Redesigning a minibinder against a Chloroflexus DUF306 protein

This site on the DUF306 domain-containing protein from Chloroflexus poses a problem of mixed chemistry. Methionines and a leucine lie among threonines, glutamines and carboxylates, spread over a helix and a neighbouring loop. A binder has to cover the greasy side chains without leaving the polar groups cut off from both water and partners.

Target sequence: MLLLVMFLVACTNRSIPTTDLTNRQWQLIELEGQPPLPSEQALSMAFDNTGRISGFAGCNSFSGSYRVEGTTISISDVVTTLMACADDAVTTQEMMFHQALQAVTQYELNAGTLTLRDEHGVVRLRFQAF

Starting minibinder, 76 residues: MSERERLVEAFARFFPPFREEIREARRNGVGALERVLDKARRYYREQGEDSAEYRLFDYYARQLIRIFKRLERERQ

In silico complex, binder last:
């Protein structure tokens, strides 16, 4: 009597980034409640399917790690290029961008808009897919 | 909030070990700020000579001082 035991290795609950998050490039439309400074190159971010982010913060490019669980997001290990920026306002915005990005704990996707909030529910960054 | 205040606050939040000292030093002129940042630079260097953390801190600290010196000159 041969008992066939099928080990169904169900792909279990993995913290896999949503397709809507990772299939898109995200253009910054709001930083700390204000639109970003006009620029020839949009401030941007992308999420890959291996837990990495990359983007442009107005002067320097950056990369780092991200993790999502439900509606929570964490961003860590951010590394940037270290080019001299064109002016002080761009430098200020770049630092504000990285501080805001480090502070976010919640994300929301709605119709091509990505909203990132801190632990107090305050919107720190908002992006539009492009 | 003024541009200088926004910049100092962003810097202080991004590099927390000297957060309150940086906030206080902004009121006492660029020389006081330079002293606090030099202390903080030594702290970050000790975390690793070639660390990404040290290079990032050093970069933004230089930008912060440059901006404060320019703004002080423009007020005169």
């Amino acid at each position: 009597m041969l008992l066939l035991v099928m080990f169904l290795v169900a792909c279990t609950n993995r913290s896999i980034p949503t397709t809507d998050l990772t299939n898109r490039q995200w253009q910054l439309i709001e930083l700390e409640g204000q639109p970003p400074l006009p620029s020839e190159q949009a401030l941007s971010m992308a999420f890959d399917n291996t837990g990495r982010i990359s983007g442009f913060a107005g002067c320097n490019s950056f990369s780092g790690s991200y993790r999502v669980e439900g509606t929570t997001i964490s961003i860590s290990d951010v590394v940037t290029t270290l080019m001299a920026c064109a002016d002080d306002a761009v430098t200020t915005q770049e630092m504000m961008f990285h501080q805001a990005l480090q502070a976010v704990t919640q994300y929301e996707l709605n119709a091509g808009t990505l909203t990132l909030r801190d632990e107090h529910g305050v919107v720190r960054l908002r992006f539009q897919a492009f | 909030m003024s541009e200088r205040e926004r910049l100092v606050e962003a810097f202080a939040r991004f590099f927390p070990p000297f957060r309150e000292e940086i906030r206080e030093a902004r009121r006492n002129g660029v020389g006081a700020l330079e002293r606090v940042l030099d202390k903080a630079r030594r702290y970050y260097r000790e975390q690793g000579e070639d660390s990404a953390e040290y290079r990032l801190f050093d970069y933004y600290a230089r930008q912060l001082i440059r901006i404060f010196k320019r703004l002080e000159r423009e007020r005169q």

Every structure and change in binding described here is computed, not measured.

The binder starts with helices 1 and 4 against the target. On helix 1, Leu7, Ala10 and Phe11 gather around target Met95, while Arg13 and Phe14 reach target Gln99. On helix 4, Leu56 and Tyr59 meet the loop, Tyr60 hydrogen bonds to target Glu94, and Arg66 and Arg70 pair with target Asp88.

Trial 1 makes the swaps F14L and L56M, and predicted binding rises. On binder helix 1, Leu14 keeps the phenylalanine's contacts with target His98 and Gln99 but trades Gln102 for Met95. On helix 4, Met56 still touches target Thr80 and now reaches His98, while elsewhere binder Arg6 leaves target Met96. The flexible aliphatic pair may fit around the histidine more easily, though neither swap can be credited alone. This becomes the running best.

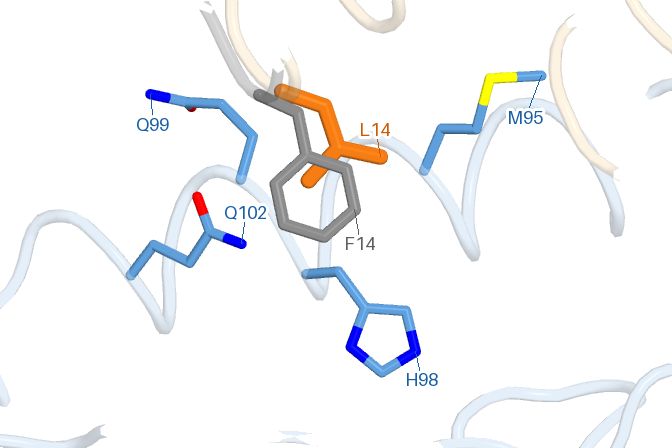
F14L is shown with the old side chain in gray, the new one in orange, and target Met95, His98, Gln99 and Gln102 in blue. These views use one predicted model apiece and draw its polar contacts as dashes; the text goes by what most predictions agree on, which may be fewer bonds.

In trial 2, R66S with I67R sharply reduces predicted binding. In the running best, binder Arg66 forms a salt bridge with target Asp88, and Ile67 rests against target Asp88 and Thr91. The variant cannot be placed reliably, so its contacts are unknown. Moving the arginine along by one residue turns it about a hundred degrees around the helix, which plausibly sacrifices both the ion pair and the packing.

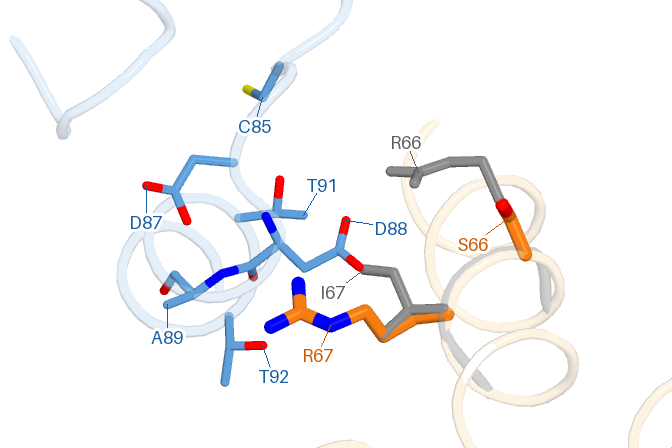
R66S and I67R are laid onto the earlier design's pose, beside target Asp88, Thr91 and their neighbours.

The trial 3 variant, L7K with R66K, is predicted to bind the target far worse. Binder Leu7 only grazes target Thr92 and Met95, and a lysine there could bring a charge close to the methionine. Lys66 keeps its charge but lacks the forked guanidinium that suits target Asp88. No dependable complex emerges to show which matters more.

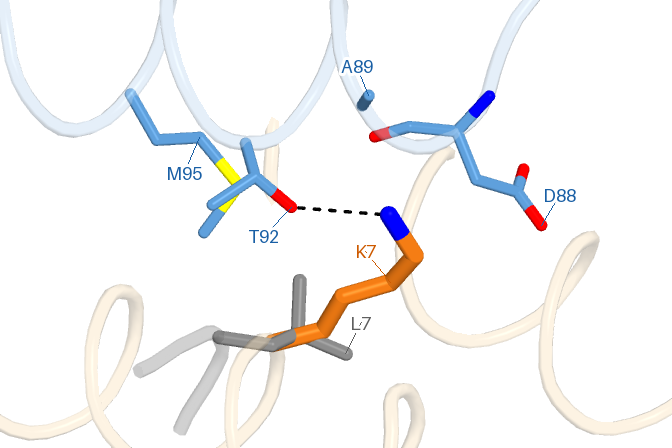
L7K appears with target Asp88, Ala89, Thr92 and Met95.

Trial 4 brings R13L and L14Q, and computed binding goes down steeply. Binder Arg13 lies against target Gln99 and near the like charge of target Arg124, so leucine might relieve some repulsion. Glutamine, however, puts an amide where binder Leu14 covers target Met95, His98 and Gln99. Losing that nonpolar cover is a reasonable explanation, but the variant's placement is uncertain and the arginine may matter too.

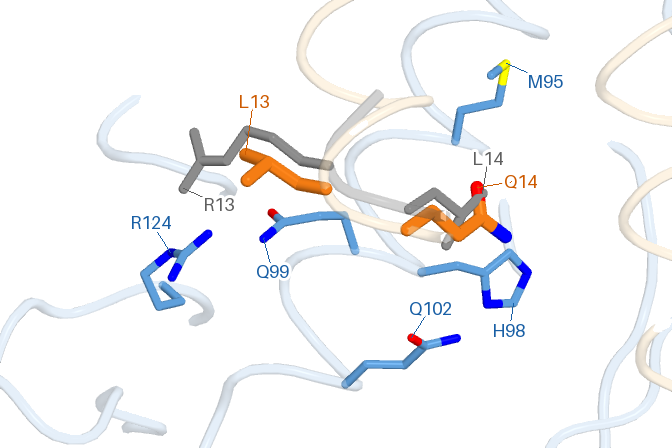
R13L and L14Q are drawn with target Met95, His98, Gln99, Gln102 and Arg124.

When Y60S and R70H are introduced in trial 5, the prediction is severe impairment. Binder Tyr60 lies across target Glu94 and Met95 and hydrogen bonds to the glutamate, while Arg70 pairs with target Asp88. Serine is probably too short to stand in for the ring, and a mostly neutral histidine is a poor partner for a carboxylate. There is no trustworthy pose in which to check either idea.

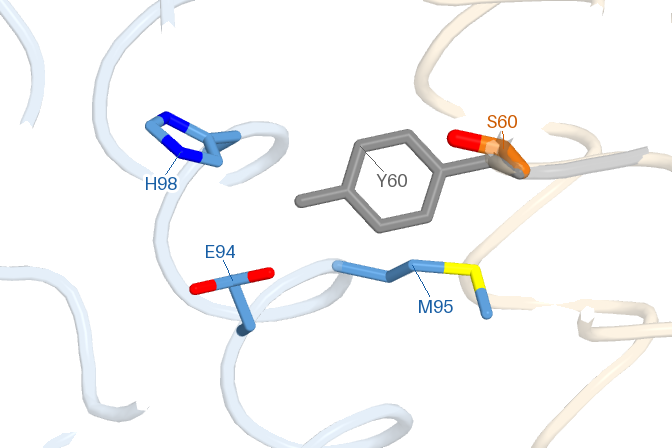
Y60S is superimposed on the earlier design's pose, with target Glu94, Met95 and His98.

Given L7V and I67Q in trial 6, modelled binding drops a long way. Valine shortens a binder side chain that only just reaches target Thr92 and Met95, and it is less comfortable in a helix. Glutamine replaces the hydrocarbon that binder Ile67 sets against target Asp88 and Thr91. Either could loosen this end of the interface, although the new arrangement is unresolved. The trial 1 design remains the running best.

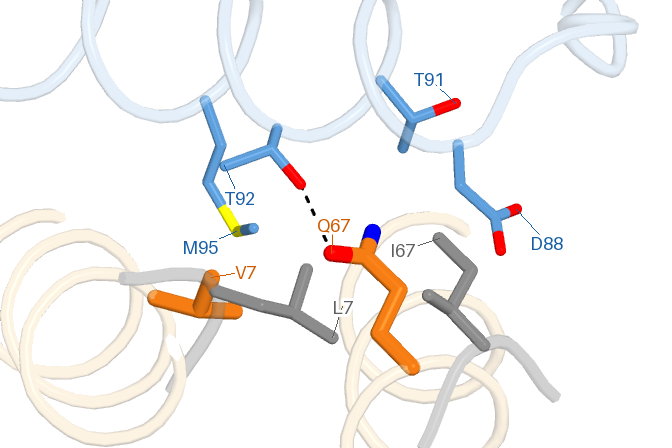
L7V and I67Q are shown with target Asp88, Thr91, Thr92 and Met95.

In trial 7, L7H with A61S boosts predicted binding. Where leucine made only glancing contact, binder His7 sits against target Asp88 and Thr92 and hydrogen bonds to the threonine. Binder position 61 has no persistent target contact before or after. Elsewhere, binder Arg13 gains a hydrogen bond to target Gln99 and Tyr60 reaches target Thr91, while Ala10 and Ile67 lose touch with target Met96 and Thr91, respectively. An imidazole matched to this polar patch is the likelier cause, though an indirect effect of Ser61 cannot be excluded. Both swaps are carried forward.

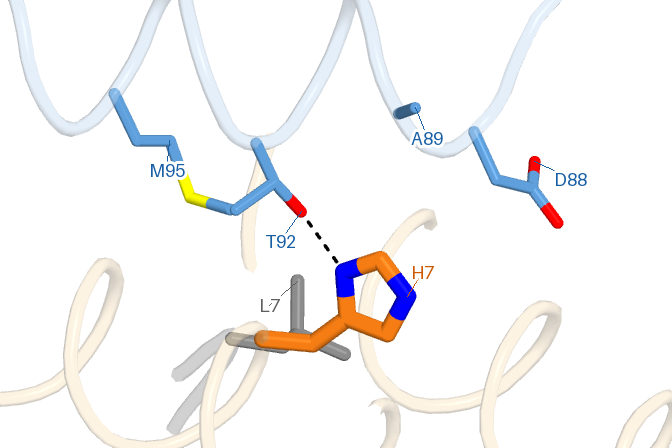
L7H is drawn beside target Asp88, Ala89, Thr92 and Met95.

The L14M and Y59L variant of trial 8 is expected to bind the target worse. Binder Met14 keeps target Met95 and Gln99 but loses His98. Binder Tyr59 covers target Leu82 and Met83 and hydrogen bonds to the Met83 backbone, whereas Leu59 reaches only Leu82. Binder Gln63 gains hydrogen bonds to target Thr91 and the Cys85 backbone, but the contacts that Arg13 and Tyr60 just acquired disappear. Thinner coverage of the loop and the histidine may outweigh the new bonds.

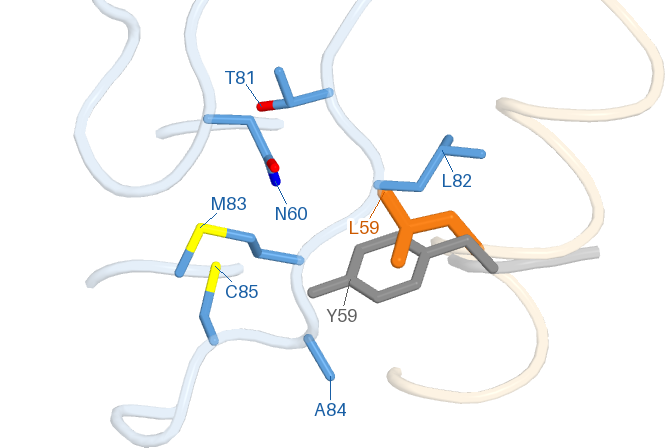
Y59L is shown with target Asn60 and the stretch from Thr81 to Cys85.

Trial 9 combines A10E and R70M, and predicted binding goes far down. Binder Ala10 lies directly against target Met95, where a larger, charged glutamate probably fits badly. Methionine at binder position 70 cannot maintain the salt bridge to target Asp88. With no credible model of the complex, the blame cannot be divided.

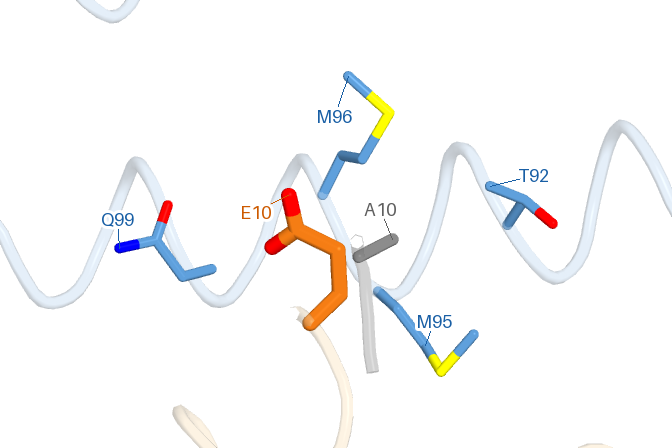
A10E appears with target Thr92, Met95, Met96 and Gln99.

With F11I and R13K in trial 10, the computed verdict is a large impairment. Binder Phe11 presses on target Met95, and aromatic rings make good partners for methionine sulfur. A branched isoleucine may not reproduce that fit, and lysine may miss the hydrogen bond from binder Arg13 to target Gln99. Both are inferences from the old contacts, since the variant finds no convincing position.

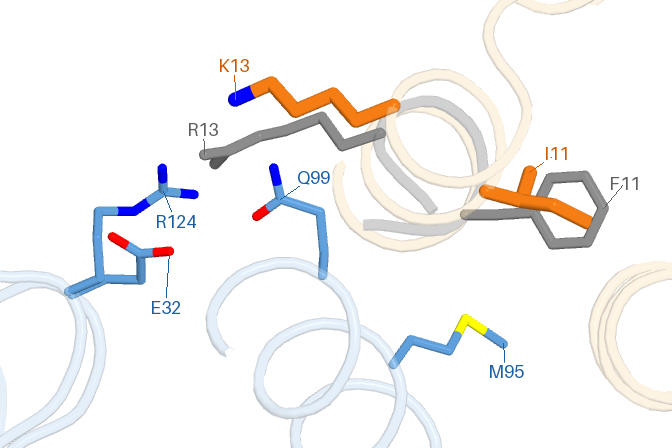
F11I and R13K are drawn with target Glu32, Met95, Gln99 and Arg124.

Predicted binding, given F11L and Y59F in trial 11, drops heavily. Binder Leu11 still touches target Met95. Binder Phe59, lacking the hydroxyl, loses the hydrogen bond to the target Met83 backbone, but it keeps Leu82 and Met83 and adds Ala84. These modest differences in contact do not explain so large a loss.

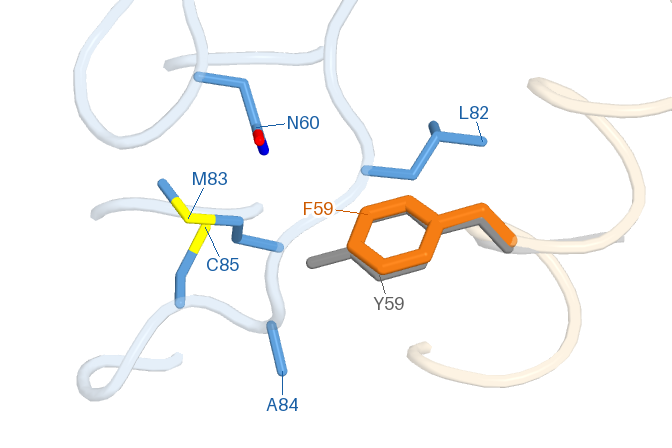
Y59F is shown with target Asn60, Leu82, Met83, Ala84 and Cys85.

In trial 12, M56Y with I67A greatly reduces modelled binding. Binder Met56 lies against target Thr80 and His98, where a rigid tyrosine may be hard to accommodate. Alanine removes most of the side chain with which binder Ile67 meets target Asp88. Crowding at one end and a gap at the other would make sense, but the pose is too uncertain to confirm them.

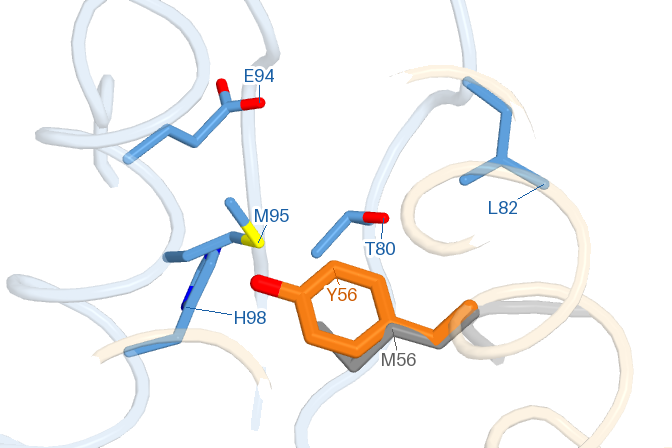
M56Y is laid onto the earlier design's pose, among target Thr80, Leu82, Glu94, Met95 and His98.

The trial 13 variant, F11K with M56H, is computed to bind much worse. Lysine puts a charge where binder Phe11 meets target Met95, and histidine offers target Thr80 and His98 a polar ring in place of a pliable chain. The variant has no reliable placement, but both swaps presumably erode nonpolar packing.

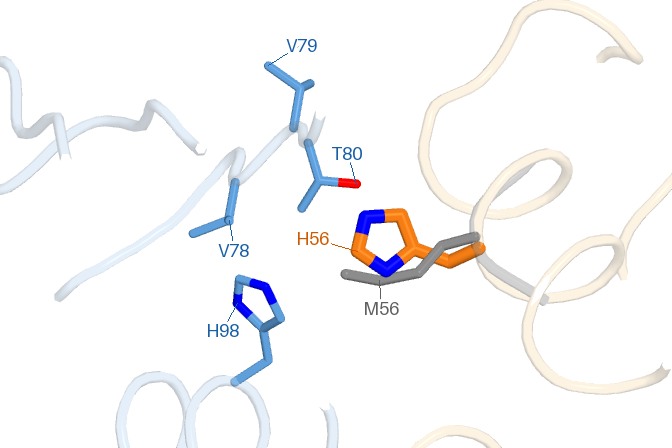
M56H is overlaid on the earlier design's pose, with target Val78, Val79, Thr80 and His98.

Trial 14 pairs R6L with R70K, and expected binding goes down. Binder residue 6 only brushes target Thr92, whether arginine or leucine, and Lys70 retains the salt bridge to target Asp88. The contacts therefore offer no clear cause. Lysine may hold the carboxylate less well than arginine, or the charge lost at position 6 may matter at longer range.

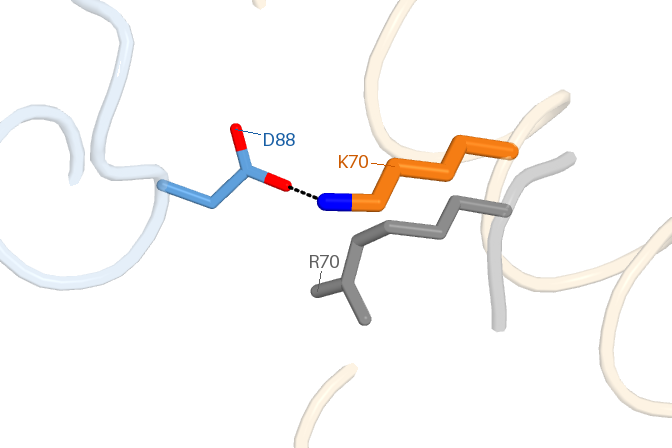
R70K is drawn with target Asp88.

When trial 15 introduces R66E and R70K, the predicted result is a major impairment. Both original binder arginines pair with target Asp88, and the variant cannot be positioned with confidence. Since Lys70 kept its bridge in the previous trial, where the loss was milder, suspicion falls mainly on Glu66, which would set one carboxylate against another. The trial 7 design is still the running best.

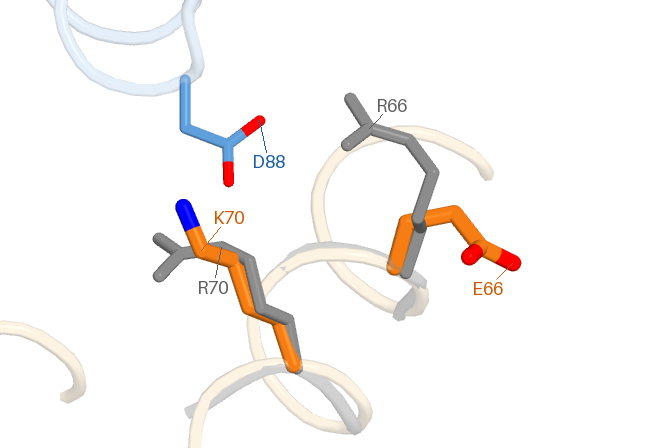
R66E and R70K are laid onto the earlier design's pose, beside target Asp88.

Given Y59F and R75A in trial 16, predicted binding rises. Binder Phe59 again gives up the backbone hydrogen bond and spreads over target Leu82, Met83 and Ala84, suggesting that this loop needs the ring more than the hydroxyl. Binder position 75, at the end of helix 4, makes no lasting target contact in either form, though it could contribute indirectly. Because Y59F also appeared in trial 11, F11L now looks the likelier source of that loss. This variant becomes the running best.

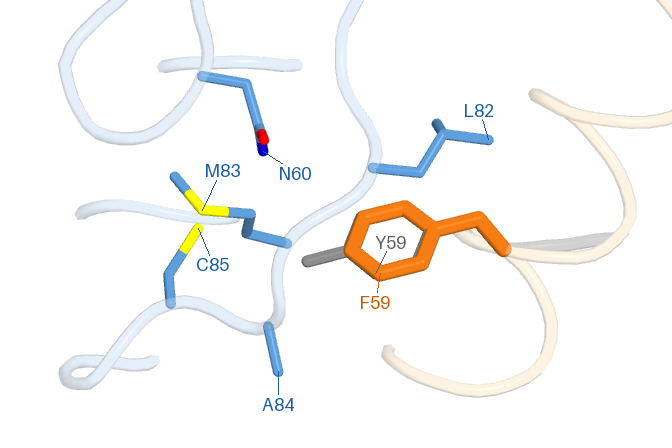
Y59F appears beside target Asn60 and the stretch from Leu82 to Cys85.

In trial 17, H7M with E53R strongly reduces predicted binding. Binder Met7 touches target Thr91, Thr92 and Met95, but gives up the histidine's contact with Asp88 and its hydrogen bond to Thr92. On helix 4, Arg53 hydrogen bonds to target Gln102, where the glutamate had no regular partner. Binder Glu3 and Ala10 pick up target Ala89 and Met96, respectively. Meanwhile, binder Arg13 loses its hydrogen bond to target Gln99, Leu14 leaves target Met95, and Phe59 leaves target Ala84. The binder seems to shift into a poorer fit that the new contacts do not repay.

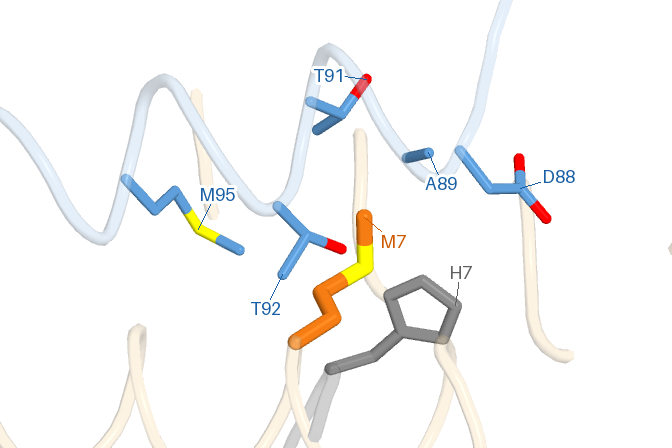
H7M is shown with target Asp88, Ala89, Thr91, Thr92 and Met95.

The best design overall comes from trial 16. It carries L7H, F14L, L56M, Y59F, A61S and R75A, has a confidently modelled interface, and is predicted to bind far better than the starting design.

Final sequence: MSERERHVEAFARLFPPFREEIREARRNGVGALERVLDKARRYYREQGEDSAEYRMFDFYSRQLIRIFKRLEREAQ

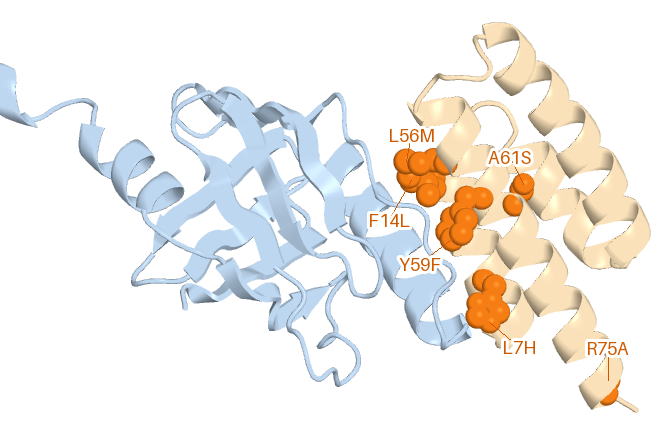
The whole final complex has the target in pale blue, the binder in pale orange, and side chains that differ from the start as orange spheres.

Since every trial changes two residues, the preferences at single positions remain inferences. The predictions favor nonpolar cover for target Met95, supplied by a small Ala10, an aromatic Phe11 and an aliphatic Leu14, with binder Tyr60 adding a ring and a hydrogen bond to target Glu94. They favor a flexible Met56 against target Thr80 and His98, and an aromatic ring at binder position 59 over target Leu82 to Ala84, where the hydroxyl appears dispensable.

At the polar edges, they favor binder His7 hydrogen bonding to target Thr92 and binder Arg13 to target Gln99, while target Asp88 is best served by binder Arg66 and Arg70 with Ile67 packed alongside. They argue against charged or amide side chains in the cover over target Met95, against trimming the binder's interface rings at positions 11, 59 and 60, and against removing or reversing the positive charge facing target Asp88.